Designing an antibody Fv against Epilithonimonas lactate dehydrogenase

A lysine on a helix of this lactate dehydrogenase stands out in the binding site, where the starting antibody meets it with aromatic rings and an aspartate.

Target: MKVIIYNISQDTKKSLALLNRKKHKITIITDPLKDNNMHFSDEKDAVICDETSISPSIVGKLNSFGVKYLILRSMKQLPLQLANSEYHGLKCSKIEIDDSGSEAFQMIKILDAWQAESMT

Starting antibody: VH: EVQLVESGGGLVQPGGSLRLSCAASGFSISNFFIHWVRQAPGKGLEWVASIFAYGGDTYYADSVKGRFTISADTSKNTAYLQMNSLRAEDTAVYYCARRQSREGGYWGQGTLVTVSS VL: DIQMTQSPSSLSASVGDRVTITCRASQRVDDGLSVAWYQQKPGKAPKLLIYSTSTLQSGVPSRFSGSRSGTDFTLTISSLQPEDFATYYCQQLSANMGLTFGQGTKVEIK

In silico complex, binder last:
């Protein structure tokens, strides 16, 4: 899948490179998702961003870009990816922000699951 | 079937006004950007304005800011371009478009605006 | 803001020729920048050929291809056909949610 990820640490970036094994085409934007950089999400399959960057309008625009999948990074303590829900036409999951490497593993696990689902 | 139909073009004097319409069918305009793009005779494509009707976000090229207003009526599934203080350089065919890269780009047939004394 | 500079502005070619058209972005962007290519014939609306830099639109002949090298985006027609004489535009989505077009390339019959 074509994946764009906003505002992650260098440690998470390194972990993603190792865990992804070139499966997904990952683009990383160093800044948080905002109006002046969201156009880079155009024609991407999946967006990963901070939960605080999201509004109904932002999600609508992502949907209009052809984005189908959304991973929200949250400061709140969450159960390990227990929910798979739709949010304004996108499949959505939440993960906990964590610089111990767990964040990158959760991202790849969710992306792999969604890719496998779309192939059936 | 996705369709866009422009209307409201015509001949107008400098300093005059026109309102263009873009009637959409086969999709809801509230879920997409609608763009106005113009083409002067013998010239290239020039972006004019865009709207994302959900939330009411609007965007304008510098050449038309303060003179043109893009709007939408989601109940009529129609976008509008209100053009005020028209100049000779605004003479063009005006297209409305829904940019959807995976499913194709959808363009109307255009409506001609002529600004002349 | 990213400007798209398209070259050449025009070219003359014969049926069967390989044709290459280039759009250059004004500054390097990470892998996020994506370009579309449009074909336009006189009196008609533009027609999408290629999106996402290299993905062929459904129904477009395989002689059309798109590629990227750094800030240069290229449309190639491998063997020009009579129906390919038209004007070609590159296009990208800009930070202000507008459409940024190249200046166009007119392909004429020699």
């Amino acid at each position: 899948m074509k994946v764009i990820i906003y505002n992650i640490s260098q440690d998470t970036k390194k972990s993603l490179a190792l865990l992804n094994r070139k499966k997904h085409k990952i683009t990383i934007i160093t800044d948080p998702l905002k109006d002046n950089n969201m156009h880079f999400s155009d024609e991407k399959d999946a967006v990963i961003c901070d939960e605080t960057s999201i509004s109904p309008s932002i999600v609508g625009k992502l949907n209009s870009f052809g984005v189908k999948y959304l991973i929200l990074r949250s400061m709140k303590q969450l159960p390990l990816q227990l929910a798979n829900s739709e949010y304004h036409g996108l499949k959505c999951s939440k993960i906990e922000i964590d610089d111990s490497g767990s964040e990158a593993f959760q991202m790849i696990k969710i992306l792999d699951a969604w890719q496998a689902e779309s192939m059936t | 079937e996705v369709q866009l139909v422009e209307s409201g073009g015509g001949l107008v004097q400098p300093g005059g006004s026109l309102r263009l319409s873009c009637a959409a069918s086969g999709f809801s305009i509230s879920n997409f950007f609608i763009h106005w793009v113009r083409q002067a005779p013998g010239k290239g494509l020039e972006w004019v304005a865009s709207i994302f009707a959900y939330g009411g976000d609007t965007y304008y090229a510098d050449s038309v800011k303060g003179r043109f207003t893009i709007s939408a009526d989601t109940s009529k599934n129609t976008a509008y371009l209100q053009m005020n203080s028209l100049r000779a350089e605004d003479t063009a065919v005006y297209y409305c478009a829904r940019r959807q890269s995976r499913e194709g780009g959808y363009w109307g047939q255009g409506t001609l605006v002529t600004v002349s004394s | 803001d990213i400007q798209m500079t398209q070259s050449p502005s025009s070219l003359s070619a014969s049926v069967g020729d390989r044709v290459t058209i280039t759009c250059r972005a004004s500054q390097r962007v990470d892998d996020g920048l994506s370009v579309a290519w449009y074909q336009q014939k006189p009196g008609k609306a533009p027609k999408l050929l290629i999106y996402s830099t290299s993905t062929l639109q459904s129904g477009v002949p395989s002689r059309f291809s798109g590629s990227r090298s750094g800030t240069d985006f290229t449309l190639t027609i491998s063997s020009l056909q009579p129906e390919d004489f038209a004007t070609y535009y590159c296009q990208q989505l800009s930070a202000n949610m507008g459409l940024t077009f190249g200046q166009g390339t007119k392909v004429e019959i020699k």

Every structure and every effect on binding here is computed, not measured. Antibody residues carry H: (heavy) or L: (light), target residues have no prefix, and numbering is sequential along each chain.

1. H:F52→S replaces a CDR-H2 ring that rests on G60 and K61. The predicted effect is strongly affinity-reducing. No reliable binding mode emerges, perhaps because serine cannot cover the helix surface that glycine leaves exposed. The starting antibody remains the working design.

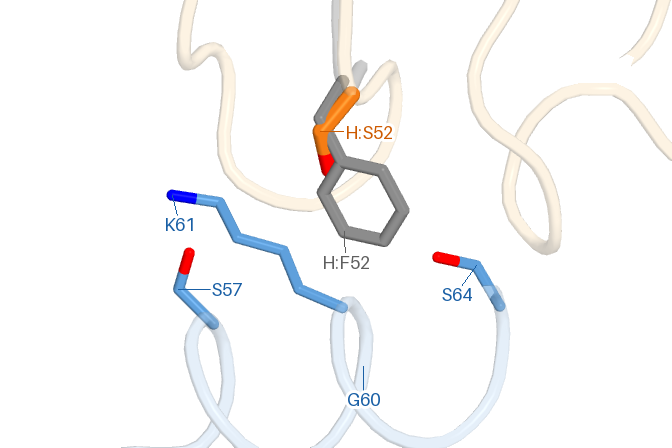
H:F52→S is laid onto the earlier pose, with the old side chain gray, the new one orange and target residues S57, G60, K61 and S64 blue. Throughout, dashed lines are the polar contacts of just the one model drawn; the discussion ignores those that don't recur across predictions.

2. H:F33→E puts an acid in CDR-H1, where the ring lies against K61 and F65. Against the target, this makes for a much worse predicted binder, and it is dropped. The complex cannot be modelled with confidence. Any attraction to K61 probably fails to repay the lost packing and the cost of burying a carboxylate.

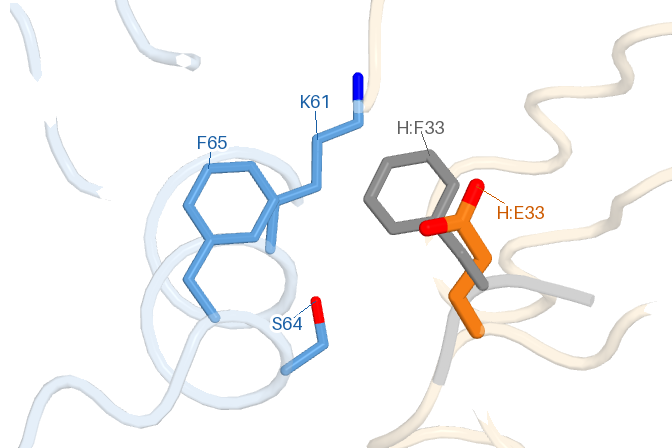
H:F33→E is shown with K61, S64 and F65.

3. H:F52→L offers G60 and K61 a branched hydrophobic side chain in place of the ring. The variant's computed affinity is far below that of the working design, so phenylalanine stays. No dependable placement appears, which suggests that hydrophobicity alone is insufficient and that a flat face matters.

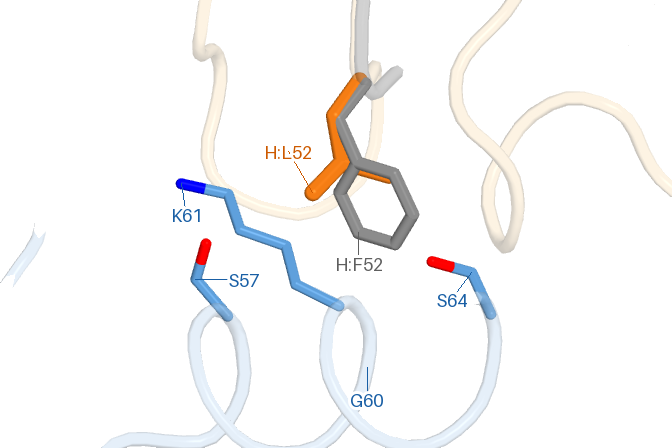
H:F52→L is overlaid on the earlier pose beside G60 and K61.

4. H:F32→W enlarges a CDR-H1 ring that only grazes S64. The substitution is predicted to be affinity-enhancing and enters the working design. Tryptophan now lies against S64, its broader ring apparently closing a gap.

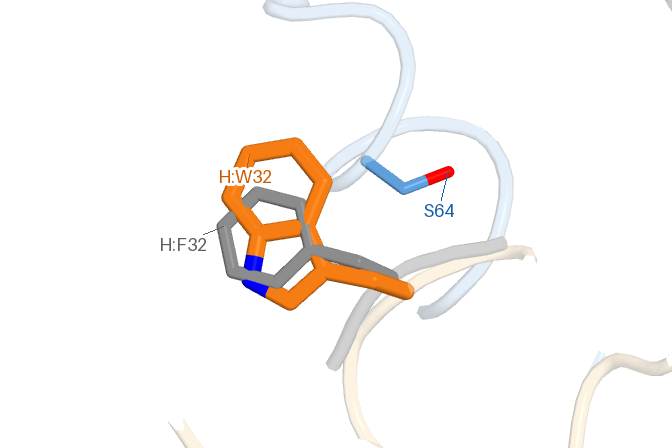
H:F32→W is shown with S64.

5. H:F52→Y adds a hydroxyl to the ring covering G60 and K61. This makes for a far worse modelled binder and is discarded. Tyrosine keeps the packing and adds a hydrogen bond to the G60 backbone, so the contacts do not explain the loss. An extra hydrogen bond does not guarantee a better design.

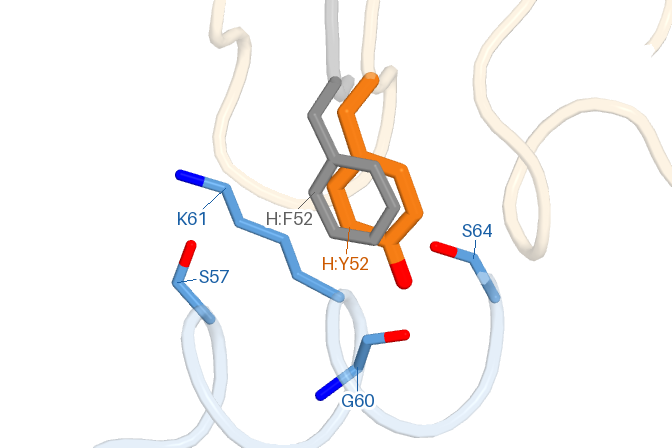
H:F52→Y is shown with S57, G60, K61 and S64.

6. This design combines H:Y54→M, H:D57→L and L:L93→E. The tyrosine rests on P56 and S57, the aspartate hydrogen-bonds to S57 and forms a salt bridge with K61, and the leucine contacts H39, D42 and F65. Expected affinity is much lower, and the working design stands. No trustworthy complex results. Losing the salt bridge or placing an acid near D42 could contribute, but the effects cannot be separated.

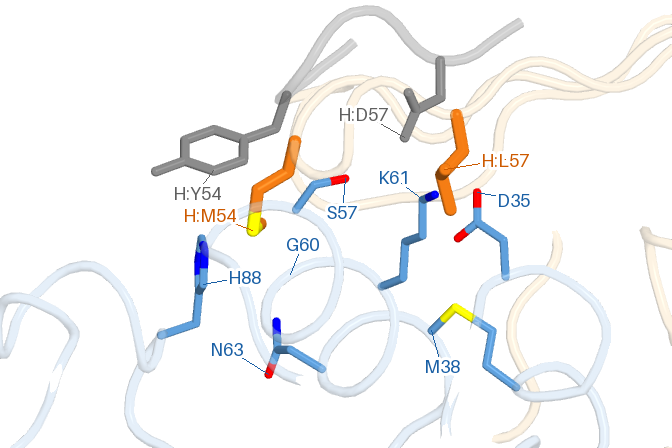
H:Y54→M and H:D57→L are overlaid on the earlier pose near D35, S57, K61 and H88.

7. H:Y54→D, H:R99→Y and L:S52→R come together. Beforehand, the tyrosine covers P56 and S57, the arginine forms salt bridges with D42 and E43, and the serine hydrogen-bonds to K2 and E43. The set is predicted to enhance affinity and is carried forward. H:D54 only brushes P56 and H88, H:Y99 grazes S64, and L:R52 sits near the like charge of K2. The antibody also shifts, bringing H:N31 onto H88, H:F33 onto G60 and H:F52 onto P56, while packing is lost between H:W32 and S64, H:F33 and F65, and H:F52 and K61. The gain may come from this reseating, since the new side chains' own contacts hardly explain it.

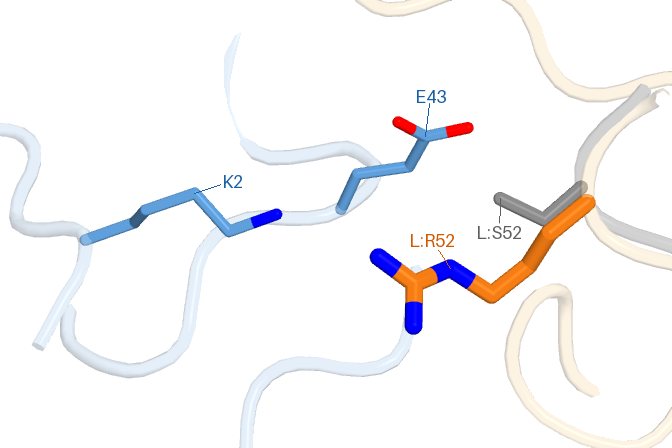
L:S52→R is shown with K2 and E43, with the earlier antibody laid onto the new pose.

8. H:F33→N replaces the ring now on G60 and K61, while L:D30→L changes a residue with no lasting target contact. The pair makes for a much worse predicted binder and is set aside. Its placement is uncertain. Asparagine may be too short to cover the helix, although neither substitution is tested alone.

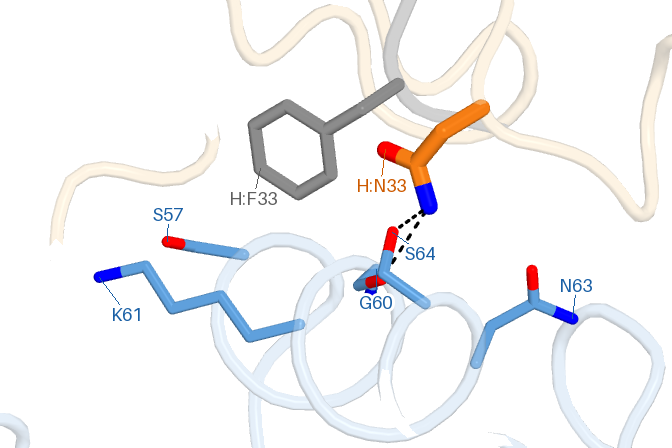
H:F33→N is shown with S57, G60, K61 and S64.

9. Next come H:Y59→W, L:S34→D and L:S94→R. H:Y59 lies along K61 and hydrogen-bonds to it, L:S34 hydrogen-bonds to D42 and E43, and L:S94 skims F65. Computed affinity falls far below the working design's, and none is kept. No convincing binding mode appears. Repulsion between the new aspartate and the acidic loop is one plausible cause.

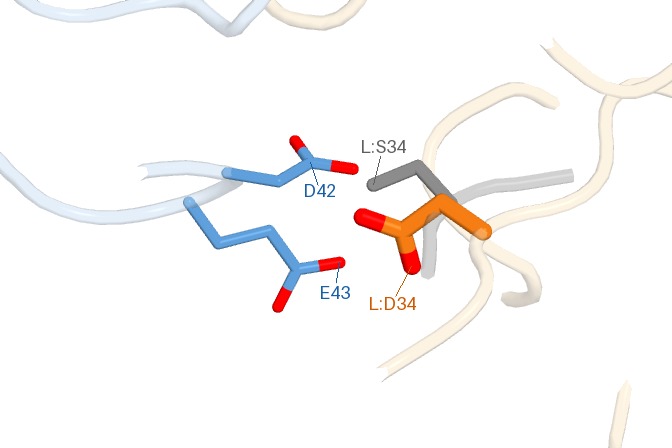
L:S34→D is overlaid on the earlier pose beside D42 and E43.

10. H:D57→S, H:Y59→F and L:S34→V alter the hydrogen-bond partners of S57, K61 and the D42–E43 pair, respectively. The prediction is a sharp reduction in affinity, so the working design is unchanged. The antibody finds no reliable position. Phenylalanine and valine both lack the original hydroxyls, so lost polar contacts may be responsible.

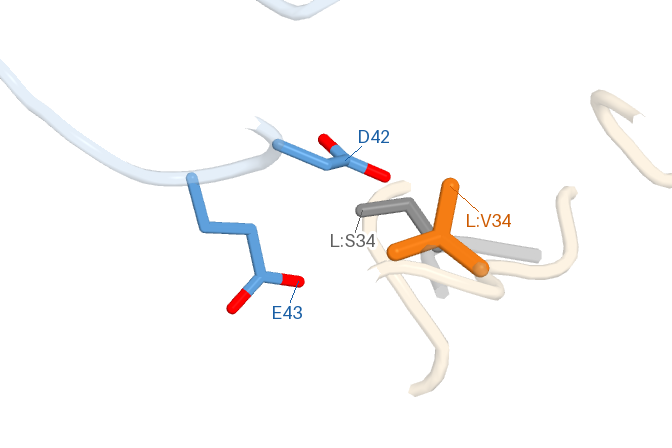
L:S34→V is overlaid on the earlier pose beside D42 and E43.

11. H:F33→Y adds a hydroxyl to the ring on G60 and K61, and L:D30→G removes a side chain with no regular target partner. Together they make for a better predicted binder, which becomes the working design. H:Y33 keeps the packing and hydrogen-bonds to the S57 backbone. L:G30 grazes F40, and neighbouring L:V29 settles onto H39 and F40, possibly because glycine frees the loop. Either substitution could supply the gain.

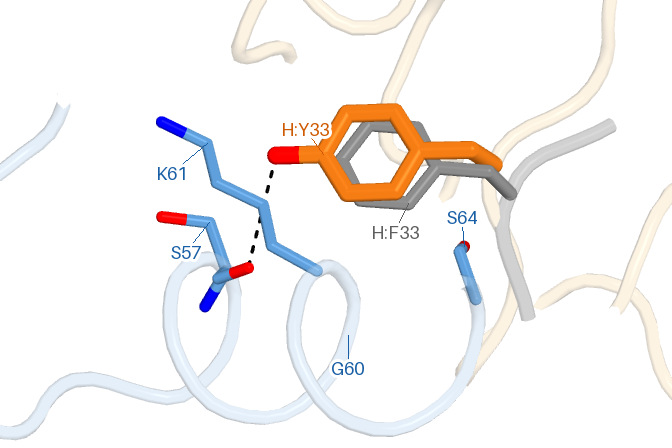
H:F33→Y is shown with S57, G60, K61 and S64.

12. H:F52→H, L:T53→S and L:L93→T replace a ring covering P56, S57 and G60, a threonine brushing E43, and a leucine against S64 and F65. Modelled affinity is far lower, and the set is dropped. No dependable complex emerges, perhaps because more polar side chains now occupy hydrophobic packing positions.

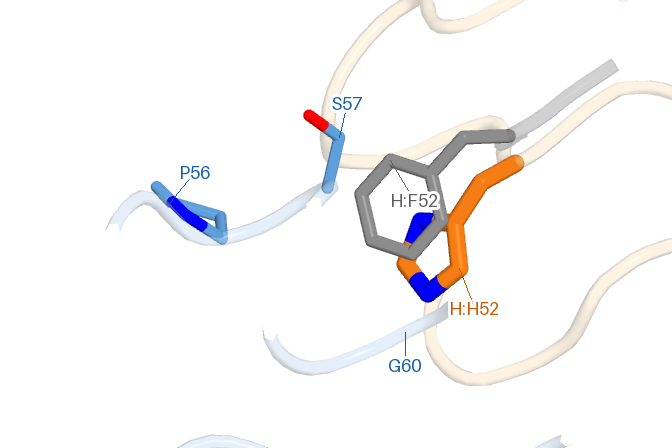
H:F52→H is overlaid on the earlier pose beside P56, S57 and G60.

13. H:Y33→R exchanges the ring that contacts S57, G60 and K61 for a long, positive side chain. It is predicted to be roughly affinity-neutral, and tyrosine stays. Arginine hydrogen-bonds to S64, H:N31 trades H88 for N63 and G89, and H:F52 loses its packing against P56. The new contacts seem to offset the lost ones, so a ring is not the only option here.

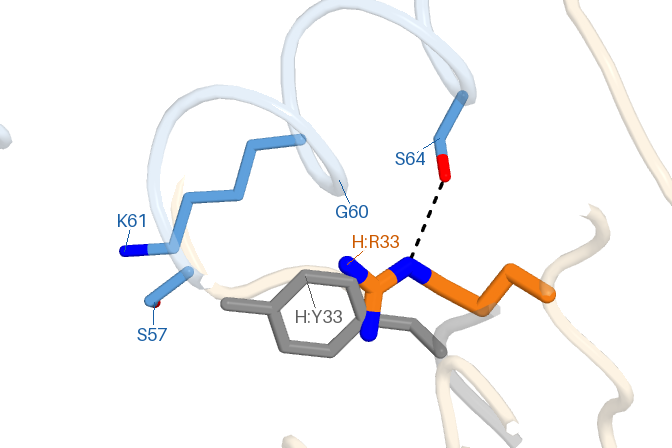
H:Y33→R is shown with S57, G60, K61 and S64.

14. L:S94→N changes a CDR-L3 residue in glancing contact with F65. It makes for an essentially unchanged predicted binder and is not adopted. Asparagine touches F65 just as lightly, suggesting a peripheral position.

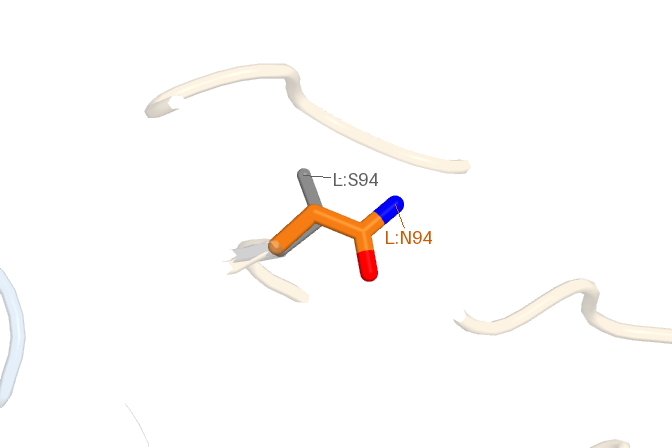
L:S94→N is shown with no target residue close enough to draw.

15. This design combines H:S101→G, L:V29→I and L:G32→I. In CDR-H3, H:S101 hydrogen-bonds to D42 and the backbones of S64 and F65, while L:V29 rests on H39 and F40 and L:G32 skims D42 and K44. Expected affinity is far lower than that of the working design, which is retained. H:G101 only brushes N63 through G66, neither isoleucine holds a target contact, and H:Y33 and H:Q100 lose hydrogen bonds to the target backbone. A loosened polar network probably contributes, though no substitution can be singled out.

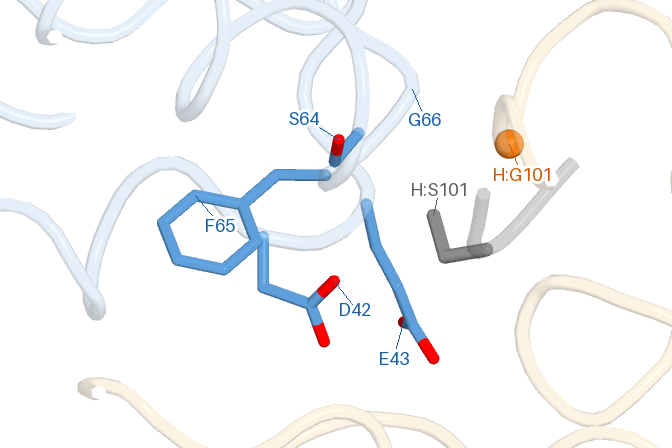
H:S101→G is shown with D42, E43, S64, F65 and G66.

The best overall is design 11, carrying H:F32→W, H:F33→Y, H:Y54→D, H:R99→Y, L:D30→G and L:S52→R. It is predicted to bind far better than the start, with moderate confidence in the modelled interface.

Final antibody: VH: EVQLVESGGGLVQPGGSLRLSCAASGFSISNWYIHWVRQAPGKGLEWVASIFADGGDTYYADSVKGRFTISADTSKNTAYLQMNSLRAEDTAVYYCARYQSREGGYWGQGTLVTVSS VL: DIQMTQSPSSLSASVGDRVTITCRASQRVGDGLSVAWYQQKPGKAPKLLIYRTSTLQSGVPSRFSGSRSGTDFTLTISSLQPEDFATYYCQQLSANMGLTFGQGTKVEIK

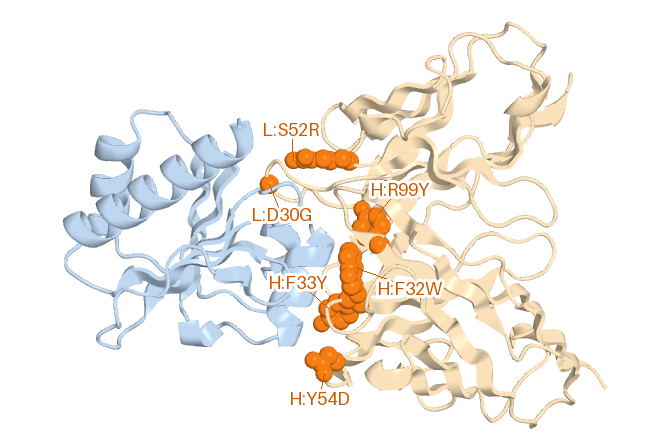
The final complex shows the target in pale blue, the antibody in pale orange and the substituted side chains as orange spheres.

The predictions favor broad coverage of the helix around G60 and K61. That means phenylalanine at H:52, where serine, leucine and even tyrosine fare much worse, and a large residue at H:33, where tyrosine and arginine do about equally well. H:D57 and H:Y59 give K61 a salt bridge and a hydrogen bond.

On the less direct evidence of combined substitutions, they also favor small hydrogen-bonding side chains at H:101 and L:34 near D42, and hydrophobic ones at L:29 and L:93 against F40 and F65. They argue against glutamate at H:33 and, more tentatively, against asparagine there or an acid at L:34 facing the acidic loop.